Fitting a minibinder to a short-chain dehydrogenase/reductase

A hydrophobic protein surface with charged groups along its border poses a double problem: a binder must cover the nonpolar side chains closely while leaving polar groups with water or a suitable partner. The target here, an SDR family NAD(P)-dependent oxidoreductase from Actinomycetes, offers such a site, made of strands and helices rich in valine, isoleucine and alanine, with several arginines nearby. All structures and binding effects described below are inferred by computation, and none has been observed experimentally.

The target sequence is MDDPEADTAAMDRMHATNYRGVIAIIRAASRVLRANGRIITVRTGFGTRVGTPGVADYAASKSGVERYTMGAARDLGSRGITANVVQAGLMEGGMETEPEVLEALLSTLSLQRKGHPREIAAAIAFLASPAASYVTGAVLDAHGGYNA

The starting binder, of 92 residues, is MSKKEEKKRKKQQEKILKLIQKIIKKKVKKYKKQGIDPDPVIIFNPENGGIIAMLVYRKPDGTFEILEQLIVTPGGVSVNFSNDINFDLLFQ

Backbone model:
């Protein structure tokens, strides 16, 4: 926010897109879900942690996605519907990263490696299953310990 | 993005969401006629617009099965009858 070269119009569009998308999808989901239904919001990137300068807009955008999903968990819980967030971390097969940047990113992870998409899929599958019936309003961090 | 492009994108998103709703309701009705009352599950990534709708069958013995997956991307809607869970489109 303190960068005079920042493209504030692009940041405003990012906020509008992420917010509107979450709201629209969850509202549509509430019309088709029933008892034992599931809403699972997948989020990538840094999530809501503010650990470096220059990420205020991105962190705020991700927090809104998280908080709206938690609100849905509160609003839909009486109907037996759970709503949760999966925070995915750095994954194999994702965006190419310069080697020195990648090394620095990996060093911040407790597991010090990229995750495999199958590992994130396993977290999603658990939350989708009947076994997760008491898990709602949660953020499941599947990011190799980035926040630890 | 112009006001015109934003309005068009919103209209397309609403159309896609209504289509998902219609398909899920129709398939739930079909399974109910077969004596199966499936649980709809919505998985999505708002950043890339990817949506997976699943129908989960809670078996009487306490186990479960994924009956169908409806995969939605900006490029269209497809149905996957595989038991293999593929969430790759959510991470693109």

In the starting model, the binder's first strand pairs with the target strand running from Arg38 to Val42, and the binder's two helices cover neighboring target helices. Every replacement is made in the binder. Each mutant is compared with the parent sequence, meaning the best design up to that point.

The first mutant is Asn45Ala + Glu47Ala. In the parent sequence, Asn45 only grazes the target's Val42 and Thr44, whereas Glu47 forms a hydrogen bond with target Thr44 and a salt bridge with target Lys62. Predicted binding is reduced. Both alanines make only faint contact, and the polar links from position 47 disappear. Losing the carboxylate is the likelier cause, since a methyl group can replace neither interaction, though the two changes are not tested separately.

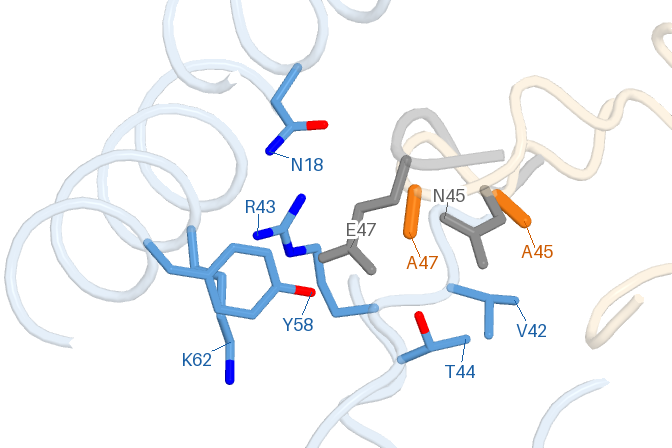
Glu47Ala and Asn45Ala near target Val42, Thr44 and Lys62, with old side chains in gray, new ones in orange and target residues in blue. These views use one predicted model apiece and draw its polar contacts as dashes; the description keeps to bonds found in a majority of the models.

Phe87Asn + Leu90Ala alters the binder's second helix, where Phe87 rests against the target's Ala121 and Ile124, and Leu90 lightly brushes its Val42 and Ile124. This pair also reduces predicted binding. Neither new residue keeps a steady contact, and the binder's Phe91 loses its hold on target Met91 and Ile120. A polar amide and a short methyl group probably cover this nonpolar patch too poorly to keep the helix seated.

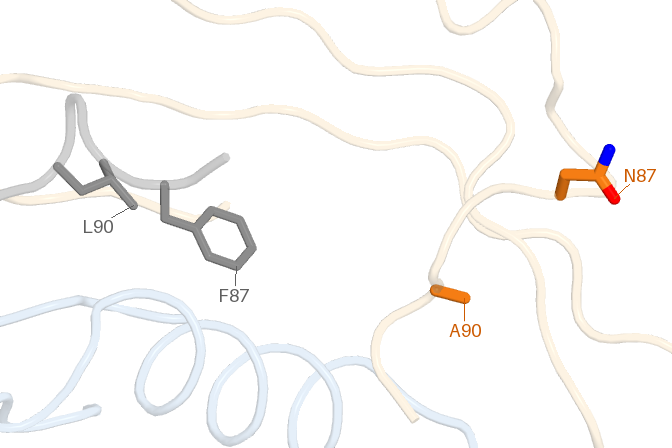
Phe87Asn and Leu90Ala, with the old binder laid onto the new pose and no target residue near enough to be drawn.

Gln21Glu + Phe87Val combines a change at the same ring with one in the first helix, where Gln21 lies against target Arg31 and Val32. Predicted binding is improved. Glu21 keeps those contacts, adds target Ala28 and forms a salt bridge with Arg31. Val87 meets target Pro117 and Ala121, while the binder's Ile85 and Leu90 settle against target Ile124 and Val42, respectively. The new charge pair may help, as may a compact nonpolar residue that lets its neighbors approach. Both replacements enter the parent sequence.

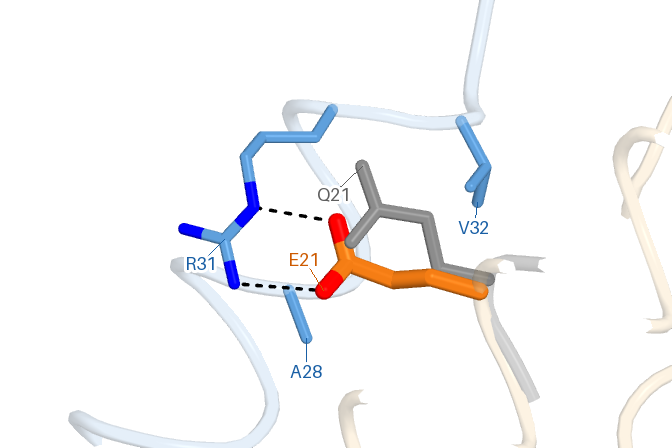
Gln21Glu beside target Ala28, Arg31 and Val32.

In Gln13Pro + Ile24Leu, both changes fall in the first helix. Gln13 skims the target's Arg20, Gly21 and Ala24, and Ile24 leans on its Val32. Predicted binding is essentially unchanged, and the parent sequence is retained. Pro13 and Leu24 make only glancing contacts, and the binder's Glu6 loses its salt bridge to target Arg20, but its Pro40 gains a backbone hydrogen bond with target Arg38. Proline usually disturbs a helix, so the neutral result may reflect losses along the helix offset by gains at the strand.

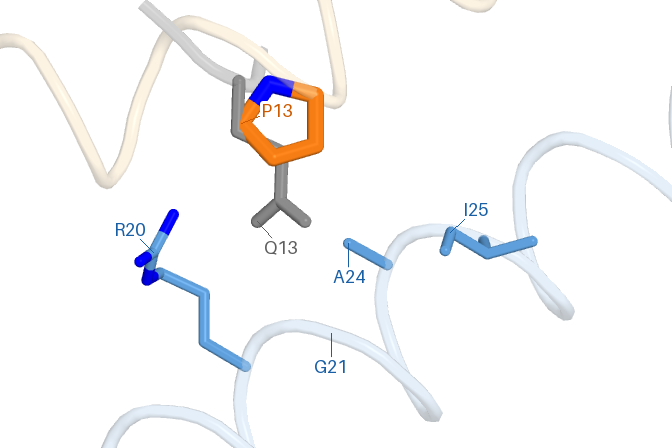
Gln13Pro near target Arg20, Gly21, Ala24 and Ile25.

Glu21Asp + Thr63Arg shortens the acid that pairs with target Arg31 and replaces a threonine at the fringe of target Pro130. The result is reduced predicted binding. Asp21 touches only target Val32, and Arg63 finds no lasting partner. Aspartate has the same charge as glutamate but one methylene less, which apparently leaves it short of Arg31. Salt bridges from the binder's Asp39 and Glu47 also lapse, so the cost may be spread across the interface.

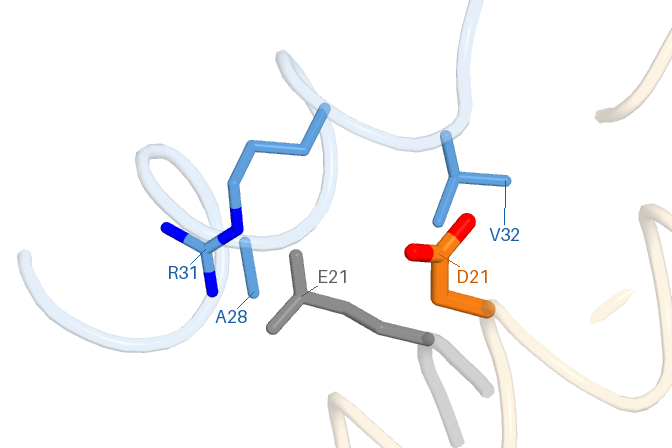
Glu21Asp with target Ala28, Arg31 and Val32.

The next mutant is Pro46Tyr + Phe64Ser. Pro46, in the loop after the first strand, nestles among target Val22, Thr41 and Val65, while Phe64 covers target Ala128, Ser129 and Pro130. Predicted binding is reduced. Tyr46 is nevertheless well connected, with hydrogen bonds to target Asn18 and Ser61 and a backbone hydrogen bond to target Val42. Ser64, in contrast, retains only a trace of contact with Pro130. Removing the phenylalanine ring may cost more than the tyrosine supplies, although burying a large polar residue could carry its own penalty.

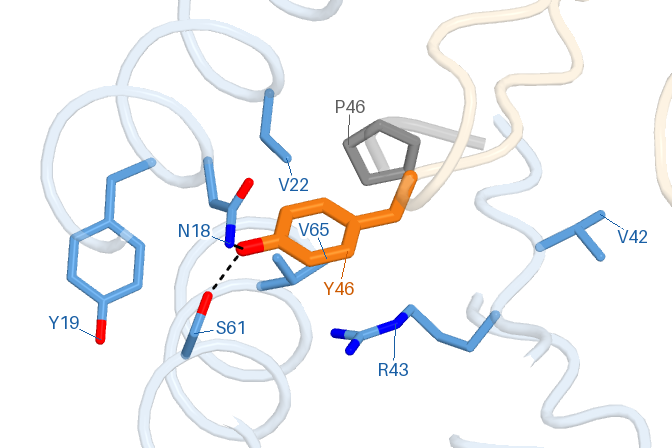
Pro46Tyr among target Asn18, Val22, Val42, Arg43, Ser61 and Val65.

Pro40Trp + Arg58Phe introduces two aromatic rings. Pro40 sits at the start of the paired strand, loosely surrounded by target residues that include Val32, Leu33 and Arg38. Arg58 lies against target Pro130 and donates hydrogen bonds to the backbone of target Asn36 and Ala128, close to the like charge of target Arg38. Predicted binding is greatly reduced, and the model yields no reliable arrangement of the complex. New contacts therefore cannot be read, but tryptophan may be too bulky beside the strand pairing, and phenylalanine cannot supply the arginine's hydrogen bonds.

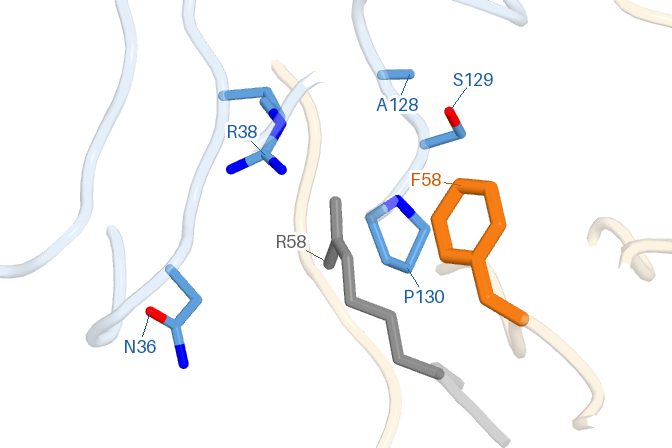
Arg58Phe near target Asn36, Arg38, Ala128, Ser129 and Pro130.

In Pro38Glu + Val87Leu, the outgoing proline makes a hydrogen bond through its backbone to target Arg34, and the valine contacts target Pro117 and Ala121. Here too predicted binding is sharply reduced, with no trustworthy placement of the binder. Proline may be needed to shape the loop leading into the strand, or leucine may fit poorly. Size alone is a weak explanation at position 87, which accommodated phenylalanine in the starting design, and the cause remains unresolved.

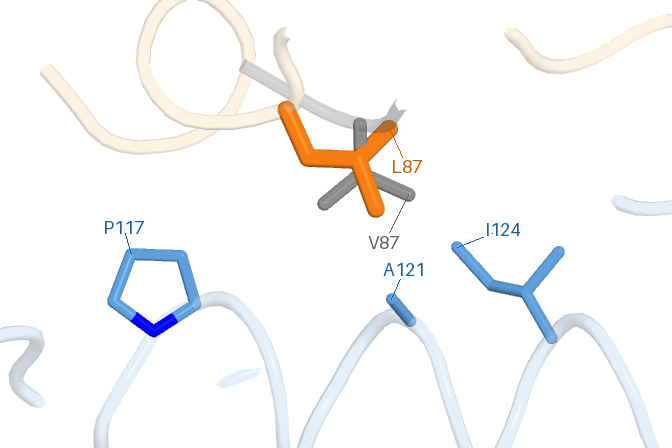
Val87Leu beside target Pro117, Ala121 and Ile124.

Gln13His + Ile42Pro changes the lightly engaged Gln13 together with a central strand residue. Ile42 presses against target Ala29 and Leu33 and forms backbone hydrogen bonds with target Arg38 and Ile40. A large reduction in predicted binding follows. His13 remains peripheral, while Pro42 keeps the bond to Ile40 but loses both the bond to Arg38 and the contact with Leu33. Proline has no amide hydrogen to donate, so a break in the strand pairing is the most plausible explanation.

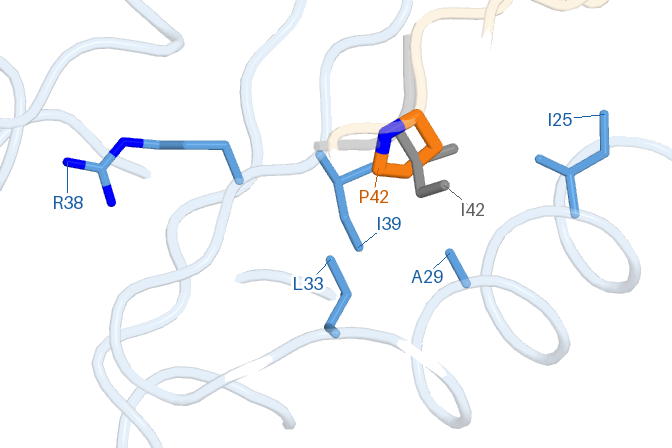
Ile42Pro with target Ala29, Leu33, Arg38 and Ile39.

Glu6Trp + Ile43Val replaces a glutamate that forms a salt bridge with target Arg20 and an isoleucine that touches target Ile40 and Ile124. The pair leaves predicted binding about unchanged and is not carried forward. Trp6 lies against Arg20, and Val43 keeps both of the isoleucine's partners. The outlying salt bridge seems dispensable when a ring takes its place, and valine preserves the branched, nonpolar character that suits a strand.

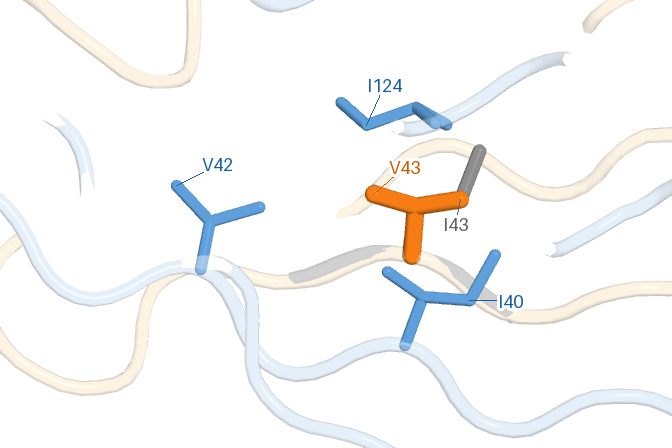
Ile43Val against target Ile40, Val42 and Ile124.

Phe44His + Asp88Trp involves two very different environments. Phe44 is enclosed by target Val22, Ile25, Ile26 and Thr41, with its backbone bonded to target Ile40 and Val42, whereas Asp88 only just reaches target Pro117. Predicted binding is strongly reduced, and no dependable model of the complex emerges. Histidine would put polar nitrogens into a largely hydrocarbon pocket, which makes it the chief suspect, though the added bulk of Trp88 may contribute.

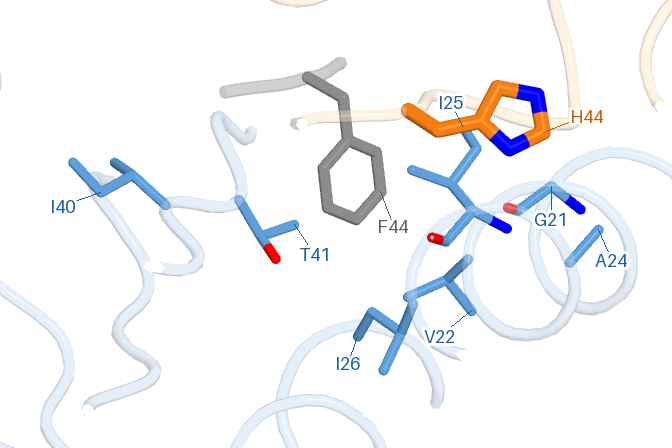
Phe44His among target Val22, Ile25, Ile26 and Thr41, with the mutant laid onto the earlier design's pose.

Glu21Trp + Ile24Leu returns to the first helix, where Glu21 pairs with target Arg31 and both residues touch target Val32. For this mutant, predicted binding is reduced. Trp21 contacts target Ala29 and Val32 but forms no salt bridge, and Leu24 drifts out of steady contact. Because Leu24 was tolerated alongside Pro13, suspicion falls mainly on the tryptophan, whose nonpolar surface apparently cannot make up for the charge pair.

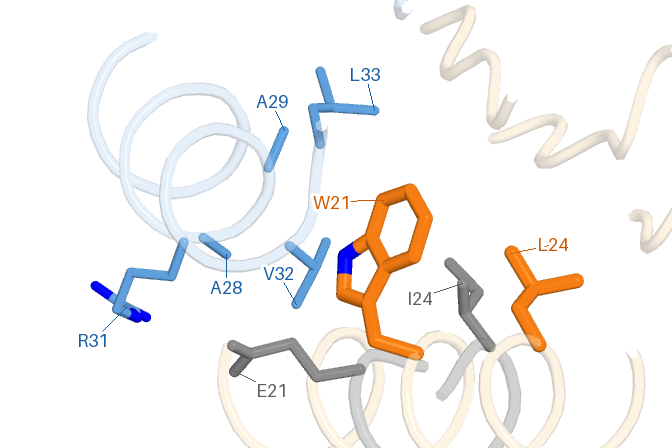
Glu21Trp and Ile24Leu near target Ala28, Ala29, Arg31 and Val32.

Gln13Leu + Arg58Phe replaces the peripheral glutamine and the arginine that bonds to the backbone of target Asn36 and Ala128. Predicted binding is reduced. Leu13 makes only faint contacts, and Phe58 lies against target Asn36, Ser129 and Pro130 without hydrogen bonding. Losing those bonds may outweigh relief of the repulsion from target Arg38. Since a complex still forms in the model with Phe58, the earlier collapse probably owed more to Trp40.

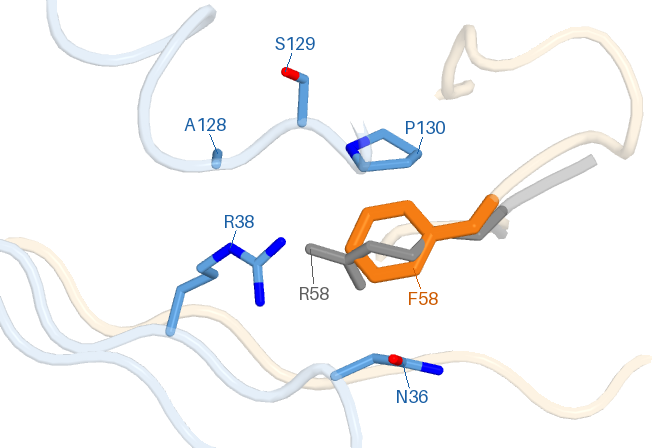
Arg58Phe alongside target Asn36, Arg38, Ala128, Ser129 and Pro130.

Pro46Ala + Arg58Tyr changes the same arginine, together with the proline that sits among target Val22, Thr41 and Val65. With this pair, predicted binding is improved. Ala46 stays against Val65 and gains a backbone hydrogen bond to target Val42, probably through the amide hydrogen that proline lacks. The neighboring Glu47 switches its salt bridge from target Lys62 to Arg43. Tyr58 covers target Pro130 and, unlike phenylalanine, keeps a hydrogen bond to the Ala128 backbone while shedding the positive charge. Either replacement could account for the gain, and both join the parent sequence.

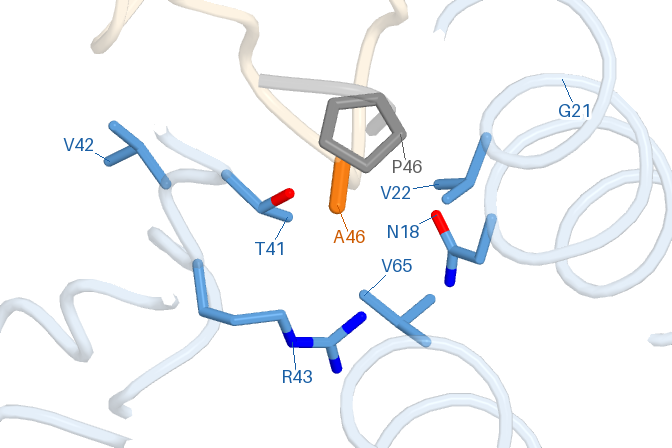
Pro46Ala near target Val22, Thr41, Val42, Arg43 and Val65.

Lys32Glu + Asp39Asn alters the charges around target Arg34, which lies near the like-charged Lys32 and forms a salt bridge with Asp39. Predicted binding is effectively unchanged, so the parent sequence stands. Glu32 now pairs with Arg34, while Asn39 only grazes it. One salt bridge has been traded for another, and the effects plausibly cancel.

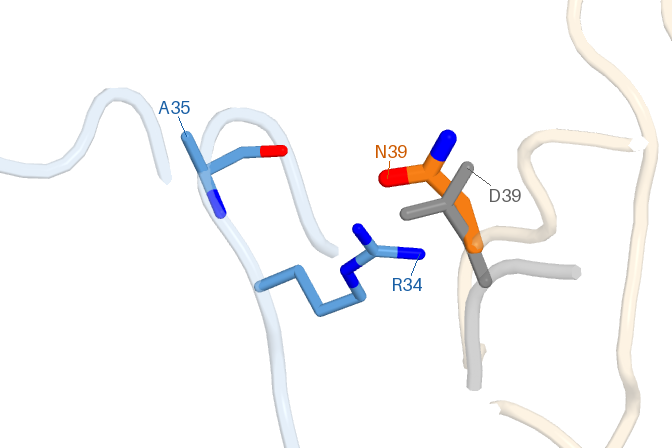
Asp39Asn beside target Arg34 and Ala35.

Glu21Asp + Glu47His replaces two glutamates. Glu21 pairs with target Arg31, while Glu47 pairs with target Arg43 and makes hydrogen bonds to target Thr44 and Gly45. Predicted binding is greatly reduced. Asp21 again reaches only target Val32, His47 makes only fleeting contacts, and the binder's Phe44 loses part of its pocket. Removing polar anchors in two separate regions probably loosens the interface between them.

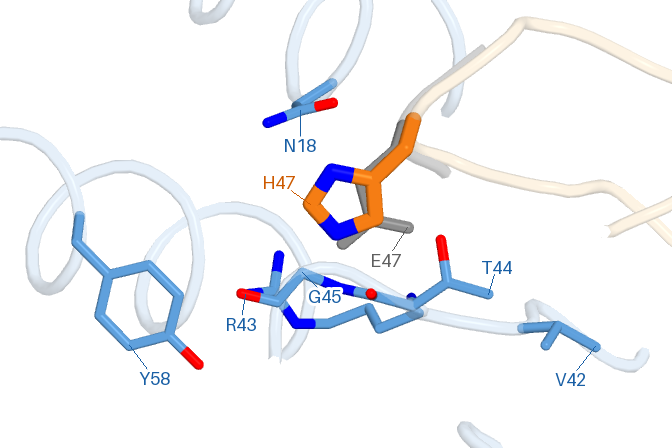
Glu47His near target Asn18, Arg43, Thr44 and Gly45.

The best design overall carries Gln21Glu + Pro46Ala + Arg58Tyr + Phe87Val. Its predicted binding is improved over the starting binder, and its interface is modelled with confidence.

Its sequence is MSKKEEKKRKKQQEKILKLIEKIIKKKVKKYKKQGIDPDPVIIFNAENGGIIAMLVYYKPDGTFEILEQLIVTPGGVSVNFSNDINVDLLFQ

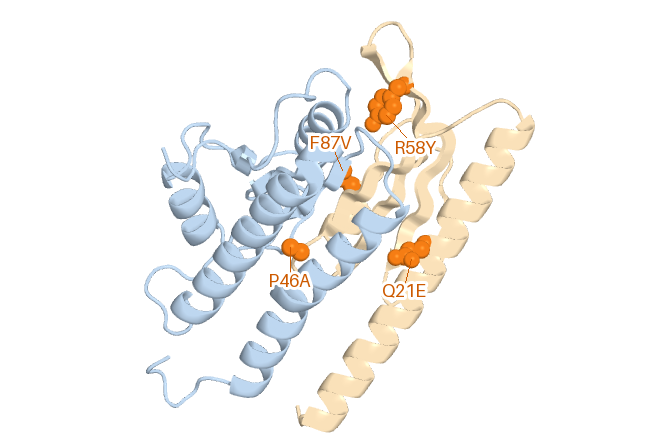
The whole final complex, with the target in pale blue, the binder in pale orange and side chains that differ from the start as orange spheres.

For this target, the predictions favor a binder strand that pairs without interruption along target Arg38 to Val42, with isoleucine at binder position 42, isoleucine or valine at 43, phenylalanine at 44 and a small residue with a free backbone amide at 46. Nonpolar side chains at binder positions 64, 87, 90 and 91 cover the adjoining surface. At the border, the models favor full-length glutamates at 21 and 47 for target Arg31 and Arg43, an acid near target Arg34, and tyrosine at 58 to reach the target Ala128 backbone.

The changes to avoid, inferred here from paired replacements, are proline at binder position 42, bulk at 40, polar residues at 44, 64 or 87, a ring without a hydrogen-bond donor at 58, and shortening or neutralizing the anchoring glutamates. Pro38 is also safest left in place. The predictions favor close nonpolar coverage around an intact strand pairing, held at its edges by polar groups long enough to reach their partners.